# Fitting a nanobody to a strand and its flanking helices

How does a binder satisfy a strand's polar backbone while also covering the greasy side chains around it? That is the problem at this site on a dinitrogenase iron-molybdenum cofactor biosynthesis domain-containing protein from the FCB group of bacteria. Nothing here has been tested at the bench: the structures and all effects on binding are a model's predictions.

Target sequence: MENKMEKVLYAVPAIGGKLSPHFGHSENFVIVETENNVITKQYSLDPPEHVPGAYPSFLAGKGVNFVIAGGMGQRAVDIFTQNGITVIIGADSIEPNILVKAHLDNLLETGNNSCDSEHHGHEGDHEHHHHN

Starting nanobody: QVQLQESGGGLVQAGDSLRLSCAASGRIKPNYAMGWFRQAPGKEREFVAASFRGTKYADSVKGRFTISRNNAKNTVYLQMNSLKPEDTAVYYCVAGPYVTVGLKLSESNADYWGQGTQVTVSS

In silico complex, binder last:
């Protein structure tokens, strides 16, 4: 009766050992592996090249299922979900293992996406820009 | 490879109830939500409900529809009460990753779609 082990992997963009409040300001990704709702392993990965869109593909290639973030722009959210990764937004900047444990226990509180509020559109961005 | 199969559609009168089922064959990733979209004639496809650890409903169905999920059977259900003619549509079961703000499943991030089951509510 061989069960196929199903790992569930979380990636937490981190700075100073805690979740980075802004996805683009992280130093690394903390990977938290879980099995049967129990954390089994935690380690850091250095991010790949600084090329837009590279992070979701990189994390998907590592088998990541969830990203927990404080704020994240809508374009990044879309690229993550296109790569089969569920995005948890609005988490507090605390230790990654605590965030993952809270999510496993269905206790993780999340707020609105403070980084981009989903305003990427005509009225928000173009009316203010200017470029001077 | 996942295939989704809906069942339970049919013709009913306004005020009646109907329960849709969707069984998944194959492995759905543990981070995927399952849910329902619908498309009425001449209209664009719209979100109806999603389930993962919590549930989310379109405003037009809140209080009347309930989504539930049986993980052991790999099946999601949509209980539809107090049906209205406006609920007439093809209902599609979907599965995909989501964003926790609003438990958003969108057409572009739903990786798996069923063939659809027709629900018709006569006045």
């Amino acid at each position: 009766m061989e069960n196929k082990m199903e790992k569930v992997l979380y990636a937490v963009p981190a700075i100073g050992g805690k979740l980075s409040p802004h996805f683009g300001h992280s130093e690394n990704f903390v990977i938290v592996e879980t099995e049967n709702n129990v954390i089994t392993k935690q380690y850091s990965l250095d991010p790949p090249e600084h090329v837009p869109g590279a992070y979701p593909s990189f994390l998907a290639g590592k088998g990541v299922n969830f990203v927990i973030a404080g704020g994240m722009g809508q374009r990044a959210v879309d690229i993550f979900t296109q790569n089969g990764i569920t995005v948890i937004i609005g988490a507090d900047s605390i230790e990654p293992n605590i965030l993952v444990k809270a999510h496993l226990d269905n206790l993780l509180e999340t707020g609105n996406n403070s980084c981009d509020s989903e305003h990427h559109g005509h009225e928000g961005d173009h009316e203010h820009h200017h470029h001077n | 490879q996942v295939q989704l199969q809906e069942s339970g559609g049919g013709l009913v009168q306004a005020g009646d109830s109907l329960r849709l089922s969707c069984a998944a064959s194959g492995r759905i990733k543990p981070n995927y939500a399952m849910g329902w979209f619908r498309q009425a004639p001449g209209k664009e496809r719209e979100f109806v409900a999603a389930s993962f650890r919590g549930t989310k409903y379109a405003d037009s169905v809140k209080g009347r529809f309930t989504i539930s999920r049986n993980n052991a059977k790999n099946t999601v259900y949509l209980q539809m009460n107090s049906l209205k003619p406006e609920d007439t549509a093809v209902y599609y079961c979907v599965a995909g990753p989501y964003v926790t703000v609003g438990l958003k499943l969108s057409e572009s991030n739903a990786d798996y779609w069923g063939q659809g089951t027709q629900v018709t509510v006569s006045s």

Residues are numbered sequentially along each chain, without an antibody numbering scheme. At the start, the binder's CDR3 pairs with the target strand running from Thr86 to Ile89. CDR1 lies near target Glu6, Val8 and Asn65, and CDR2 meets target Phe66 and His103. Each mutant is built from and compared with the parent, meaning the best design so far.

## CDR1 and the edge near target Glu6

Changing Arg27 to Met in CDR1 and Phe52 to Lys in CDR2 gives a mutant that underperforms in silico. Arg27 forms a salt bridge with target Glu6 and Phe52 rests against target Phe66, whereas neither replacement holds a steady contact. Binder Tyr32 also leaves target Gly84. Elsewhere, Arg53 gains a hydrogen bond to target Asn106 and Asn109 reaches target Gln82, but these apparently do not make up for losing a charge pair and an aromatic contact.

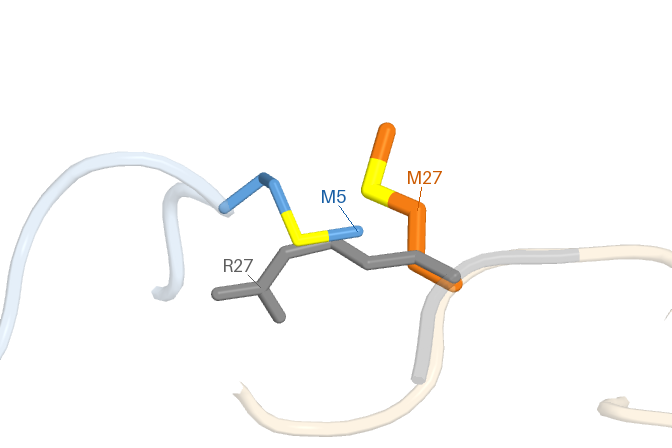
Arg27 to Met near target Met5, with the old binder laid onto the new pose, the old side chain gray, the new one orange and target residues blue. Only one of the repeated predictions is pictured each time, with dashes for its possible hydrogen bonds; some don't hold up in repeat predictions, and the text doesn't count them.

With Arg27 to Tyr and Tyr32 to Trp, the design underperforms by a wide margin in silico. The model cannot place it reliably, so only the parent's contacts offer clues. Tyrosine has no positive charge for target Glu6, and tryptophan adds bulk where Tyr32 meets target Gly84. Either could be responsible.

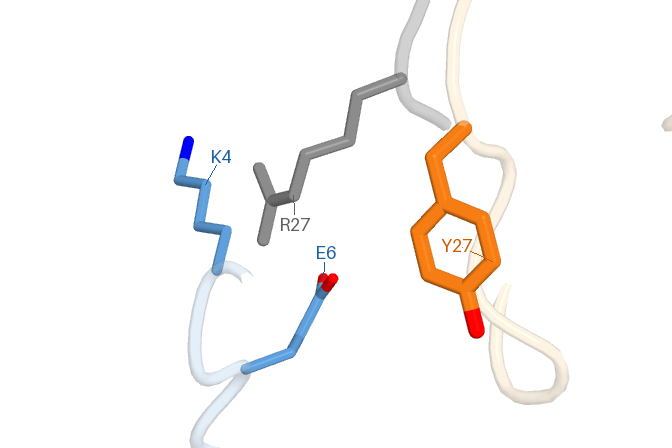
Arg27 to Tyr, laid onto the parent's pose, with target Lys4 and Glu6.

Asn31 to Leu, paired with Val99 to Leu in CDR3, also falls far below the parent in silico and has no dependable pose. Asn31 hydrogen bonds to target Asn65, Gly84 and Thr86. Leucine is similar in size, but its side chain cannot serve those polar partners. Val99 lies against target Val77 and Ile89, where a longer side chain may fit poorly.

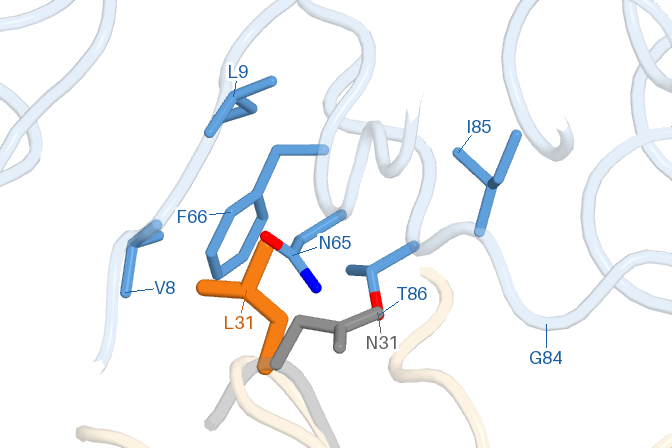
Asn31 to Leu, laid onto the parent's pose, among target residues including Asn65, Phe66, Gly84 and Thr86.

## The target strand and neighboring His103

The combination of Arg53 to Ser in CDR2 and Thr100 to Met in CDR3 underperforms in silico, with its placement left uncertain. Arg53 lies along target His103 and Asn106 and hydrogen bonds to the His103 backbone, a reach that serine probably cannot match. Thr100 pairs backbone to backbone with target Val87, touches Ile88 and hydrogen bonds to the Ile89 backbone. Methionine removes its hydroxyl.

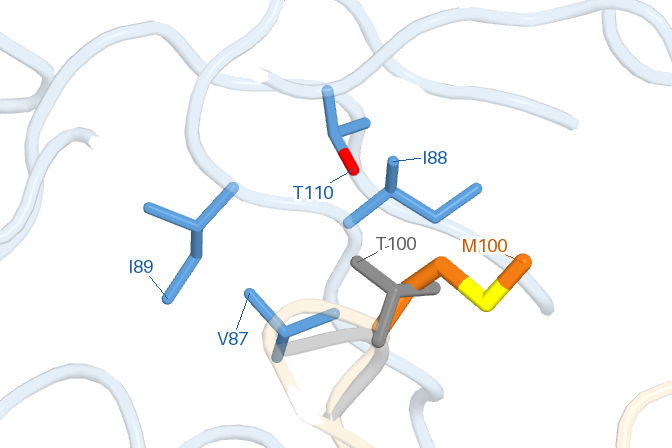
Thr100 to Met, with target Val87, Ile88, Ile89 and Thr110.

Arg53 to Thr, Val99 to Phe and Thr100 to Leu together underperform severely in silico. No trustworthy pose emerges. Position 53 is again shortened and position 100 again loses its polar group, while a ring replaces the compact valine beside target Val77 and Ile89. Nearby hydrophobic residues evidently do not guarantee that a greasier loop will fit.

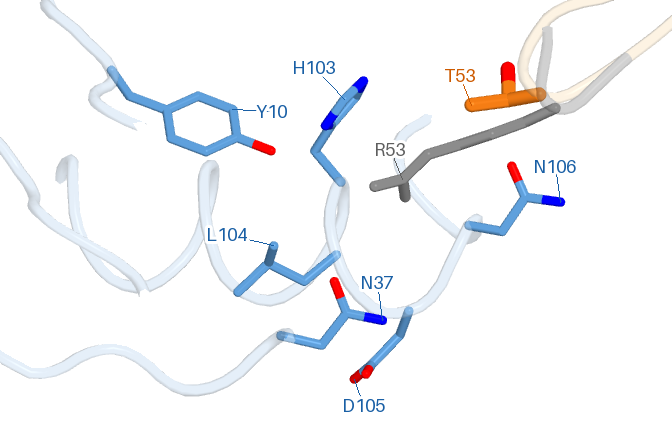
Arg53 to Thr, laid onto the parent's pose, near target residues including His103, Leu104 and Asn106.

When Arg53 to Met accompanies Pro97 to Tyr in CDR3, the mutant heavily underperforms in silico and its docking is unresolved. Methionine keeps much of arginine's length but has no side-chain donor for the target His103 backbone. Pro97 nestles against target Thr81, Gly84 and Ile85, so tyrosine may both crowd that patch and loosen the loop.

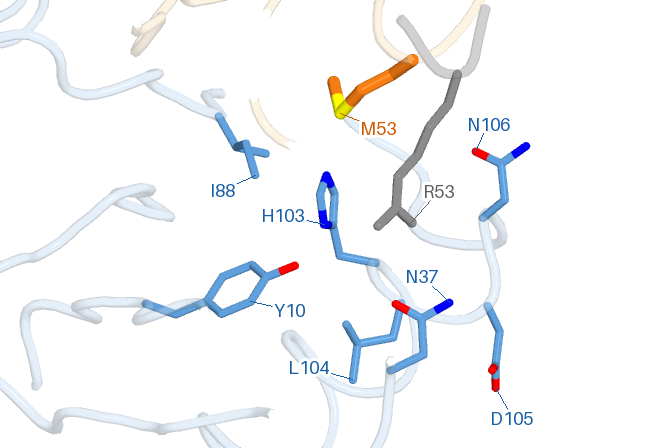
Arg53 to Met, laid onto the parent's pose, near target residues including Ile88, His103 and Asn106.

## Around target Asn65 and Thr86

A mutant carrying Asn31 to Ser, Tyr98 to Phe and Val101 to Asn outperforms the parent in silico. Ser31 keeps the hydrogen bond to the target Asn65 backbone, the contacts with Asn65 and Phe66, and its own backbone bond to Thr86. It gives up the rest of asparagine's network, including the bond to target Gly84. Phe98 holds target Thr86 and Val87 just as tyrosine does, which suggests the hydroxyl is dispensable. Asn101 only grazes target Ile89, which valine sits against.

The contacts do not explain the gain, and no single substitution can be credited. All three pass into the new parent.

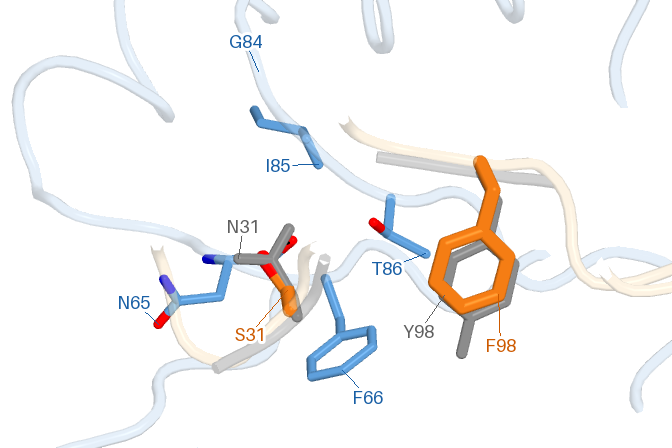
Asn31 to Ser and Tyr98 to Phe, with target Asn65, Phe66, Gly84, Ile85 and Thr86.

Lys29 to Thr, Pro30 to Lys and Ser31 to Gly, all in CDR1, make the design underperform badly in silico. Its position on the target is uncertain. Lys29 only brushes the target, but Pro30 sits against target Glu6 and Val8, and Ser31 against Asn65 and Phe66. Removing a proline and adding a glycine could leave the loop too flexible to hold those contacts.

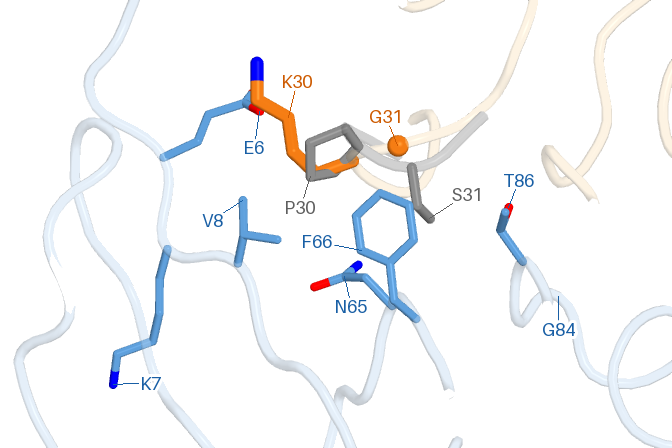
Pro30 to Lys and Ser31 to Gly, laid onto the parent's pose, with target residues including Glu6, Val8, Asn65 and Phe66.

For Arg27 to Gln, Pro30 to Asp and Val99 to Leu, the in silico result is far below the parent, again without a credible pose. Arg27 has no steady contact in this parent, so a broken salt bridge is not the obvious cause. Aspartate may be repelled by target Glu6 and is a poor partner for Val8. Leucine also changes the shape offered to target Ile89.

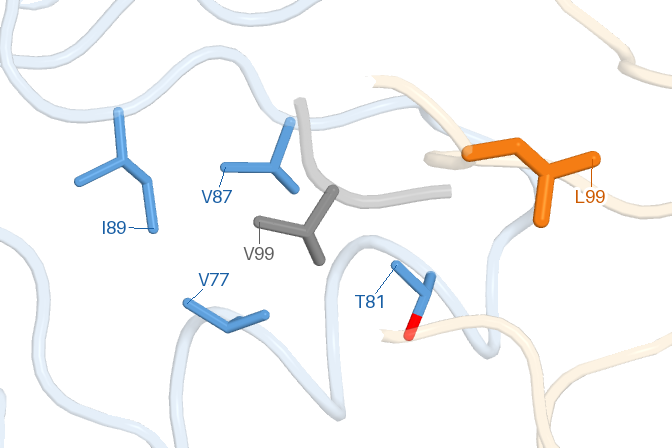
Val99 to Leu, laid onto the parent's pose, with target Val77, Thr81, Val87 and Ile89.

Returning Ser31 to Asn while changing Val99 to Thr underperforms in silico. Asn31 recovers its wider hydrogen-bond network with target Asn65, Gly84 and Thr86. Thr99 contacts target Val77 instead of Ile89, and the pose shifts. Putting a hydroxyl among hydrophobic neighbors may be the cost, although the substitutions cannot be separated. A richer hydrogen-bond network does not by itself make a better design.

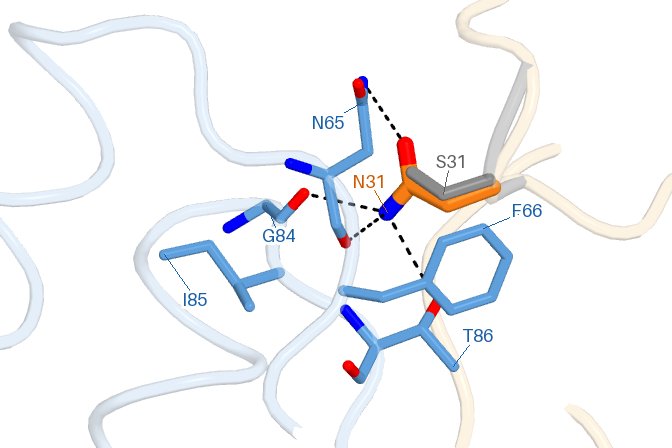
Ser31 to Asn, with target Asn65, Phe66, Gly84, Ile85 and Thr86.

## CDR3 along the strand

With Arg27 to Lys and Thr100 to Gln, the mutant outperforms its parent in silico. Lys27 forms the salt bridge to target Glu6 that arginine no longer holds. Gln100 preserves the backbone pairing with target Val87 and the contact with Ile88, and adds a hydrogen bond to His103. The pose shifts, and binder Asn101 gains a hydrogen bond to the target Ile89 backbone.

Glutamine's longer reach and polar tip plausibly suit this spot, though the gain could come from either change. Both are carried forward.

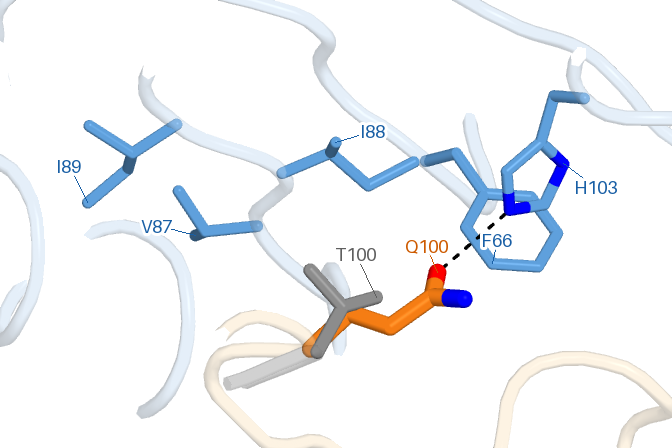
Thr100 to Gln, with target Phe66, Val87, Ile88, Ile89 and His103.

Pro97 to Gln plus Phe98 to Tyr underperforms sharply in silico, and the model settles on no convincing pose. Tyrosine at 98 makes the same contacts with target Thr86 and Val87 as phenylalanine in earlier designs, so suspicion falls mainly on position 97. Glutamine lacks the rigid ring that meets target Thr81, Gly84 and Ile85.

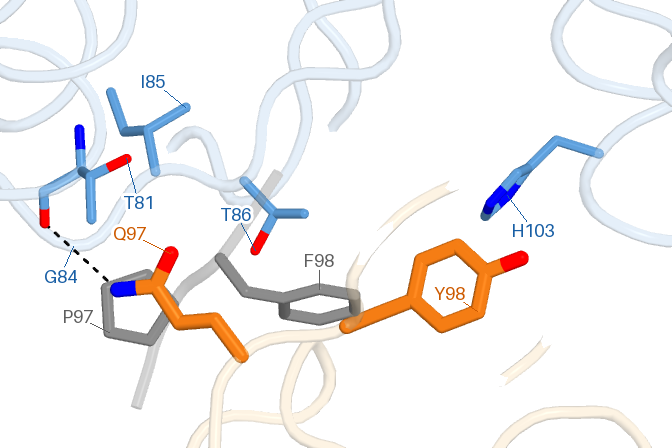
Pro97 to Gln and Phe98 to Tyr, with target Thr81, Gly84, Ile85, Thr86 and His103.

Substituting Pro97 to Ile and Phe98 to Asn likewise leaves the design far behind in silico, with no reliable placement. Isoleucine is hydrophobic but does not constrain the backbone as proline does, and asparagine removes the aromatic ring beside target Thr86. Proline may be setting up the neighboring strand pairing, although it is never replaced alone.

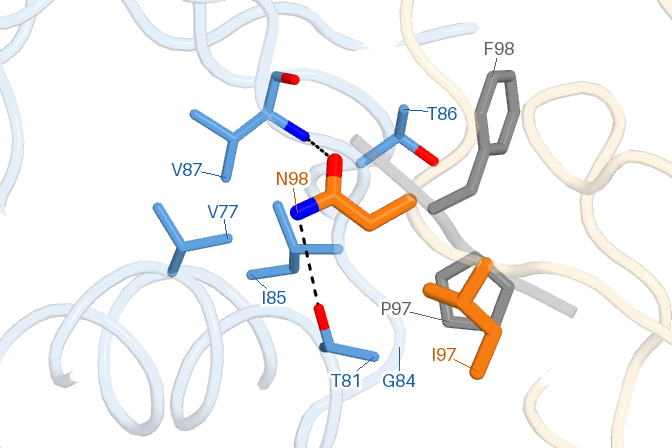
Pro97 to Ile and Phe98 to Asn, with target residues including Thr81, Ile85, Thr86 and Val87.

## The helices beside the strand

Lys56 to Gln in CDR2, together with Asn109 to Lys in CDR3, greatly underperforms in silico. Position 56 has no steady target contact before or after. Asn109 touches and hydrogen bonds to target Thr81. Lysine loses that bond but spreads across target Asp78, Thr81 and Gln82, forming a salt bridge with Asp78 as the pose shifts. The added contacts do not explain the drop, though the long side chain may displace the binder from a better arrangement.

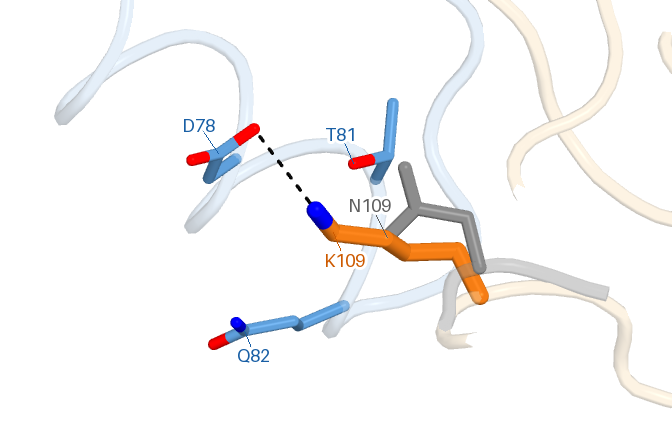
Asn109 to Lys, with target Asp78, Thr81 and Gln82.

The mutant with Lys56 to Thr, Val99 to Phe and Gln100 to Trp underperforms drastically in silico. Its pose is undetermined. In this parent Lys56 has no steady contact, and Val99 only skims target Val77, Thr81, Val87 and Ile89. Such light contact need not mean there is room for a ring. Tryptophan adds further bulk and removes the amide that bonds to target His103.

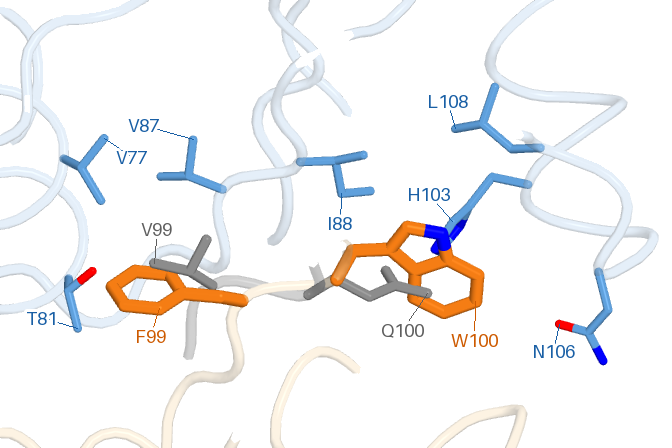
Gln100 to Trp and Val99 to Phe, with target residues including Val77, Val87, Ile88 and His103.

Phe52 to Trp with Asn109 to Ser outperforms the parent in silico. Trp52 keeps the contact with target Phe66 and extends to His103, while binder Arg53 gains contact with target Asn106. Ser109 still touches target Thr81 but drops the hydrogen bond. A broader ring at 52 and a smaller residue at 109 plausibly improve the fit, though their shares are unknown. Both are kept.

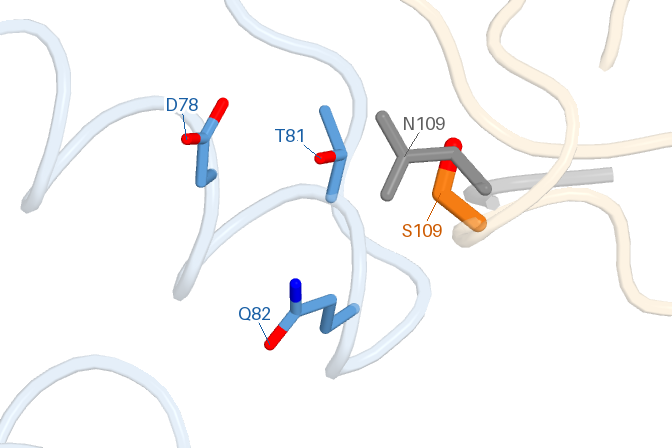
Asn109 to Ser, with target Asp78, Thr81 and Gln82.

## What this target wants from a binder

That last mutant is the best overall. It far outperforms the starting design in silico, and its interface is predicted with confidence. It carries Arg27 to Lys, Asn31 to Ser, Phe52 to Trp, Tyr98 to Phe, Thr100 to Gln, Val101 to Asn and Asn109 to Ser.

Final nanobody: QVQLQESGGGLVQAGDSLRLSCAASGKIKPSYAMGWFRQAPGKEREFVAASWRGTKYADSVKGRFTISRNNAKNTVYLQMNSLKPEDTAVYYCVAGPFVQNGLKLSESSADYWGQGTQVTVSS

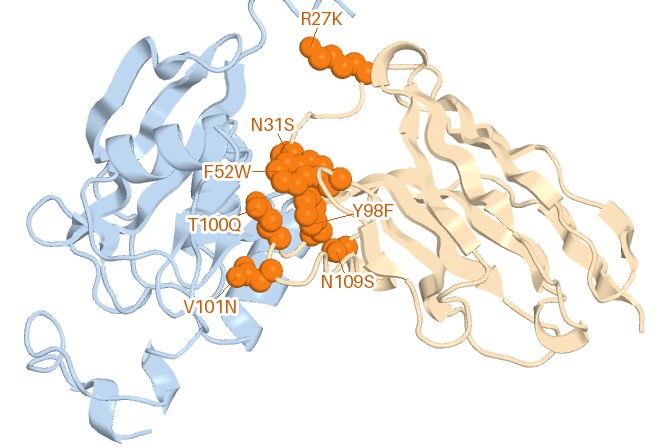
The whole final complex, with the target pale blue, the binder pale orange and side chains that differ from the start shown as orange spheres.

The predictions favor a CDR3 that pairs with target Val87 through the backbone at positions 98 and 100. They favor proline at 97 against target Thr81, Gly84 and Ile85, an aromatic ring at 98, and compact valine at 99. Polar side chains follow: Gln100 reaches target His103, and Asn101 bonds to target Thr110 and the Ile89 backbone. A small residue at 109 suits target Thr81.

In CDR1, the favored residues are lysine at 27 for target Glu6, proline at 30 for Val8, and serine at 31 for Asn65 and Phe66. In CDR2, a broad aromatic at 52 spans target Phe66 and His103, while arginine at 53 hydrogen bonds to the His103 backbone and Asn106.

The predictions argue against replacing either proline or Arg53, enlarging position 99, putting hydrophobic side chains at 31 or 100, and reaching for target Asp78 with lysine at 109. Because every mutant combines substitutions, these preferences are inferences from the overall pattern.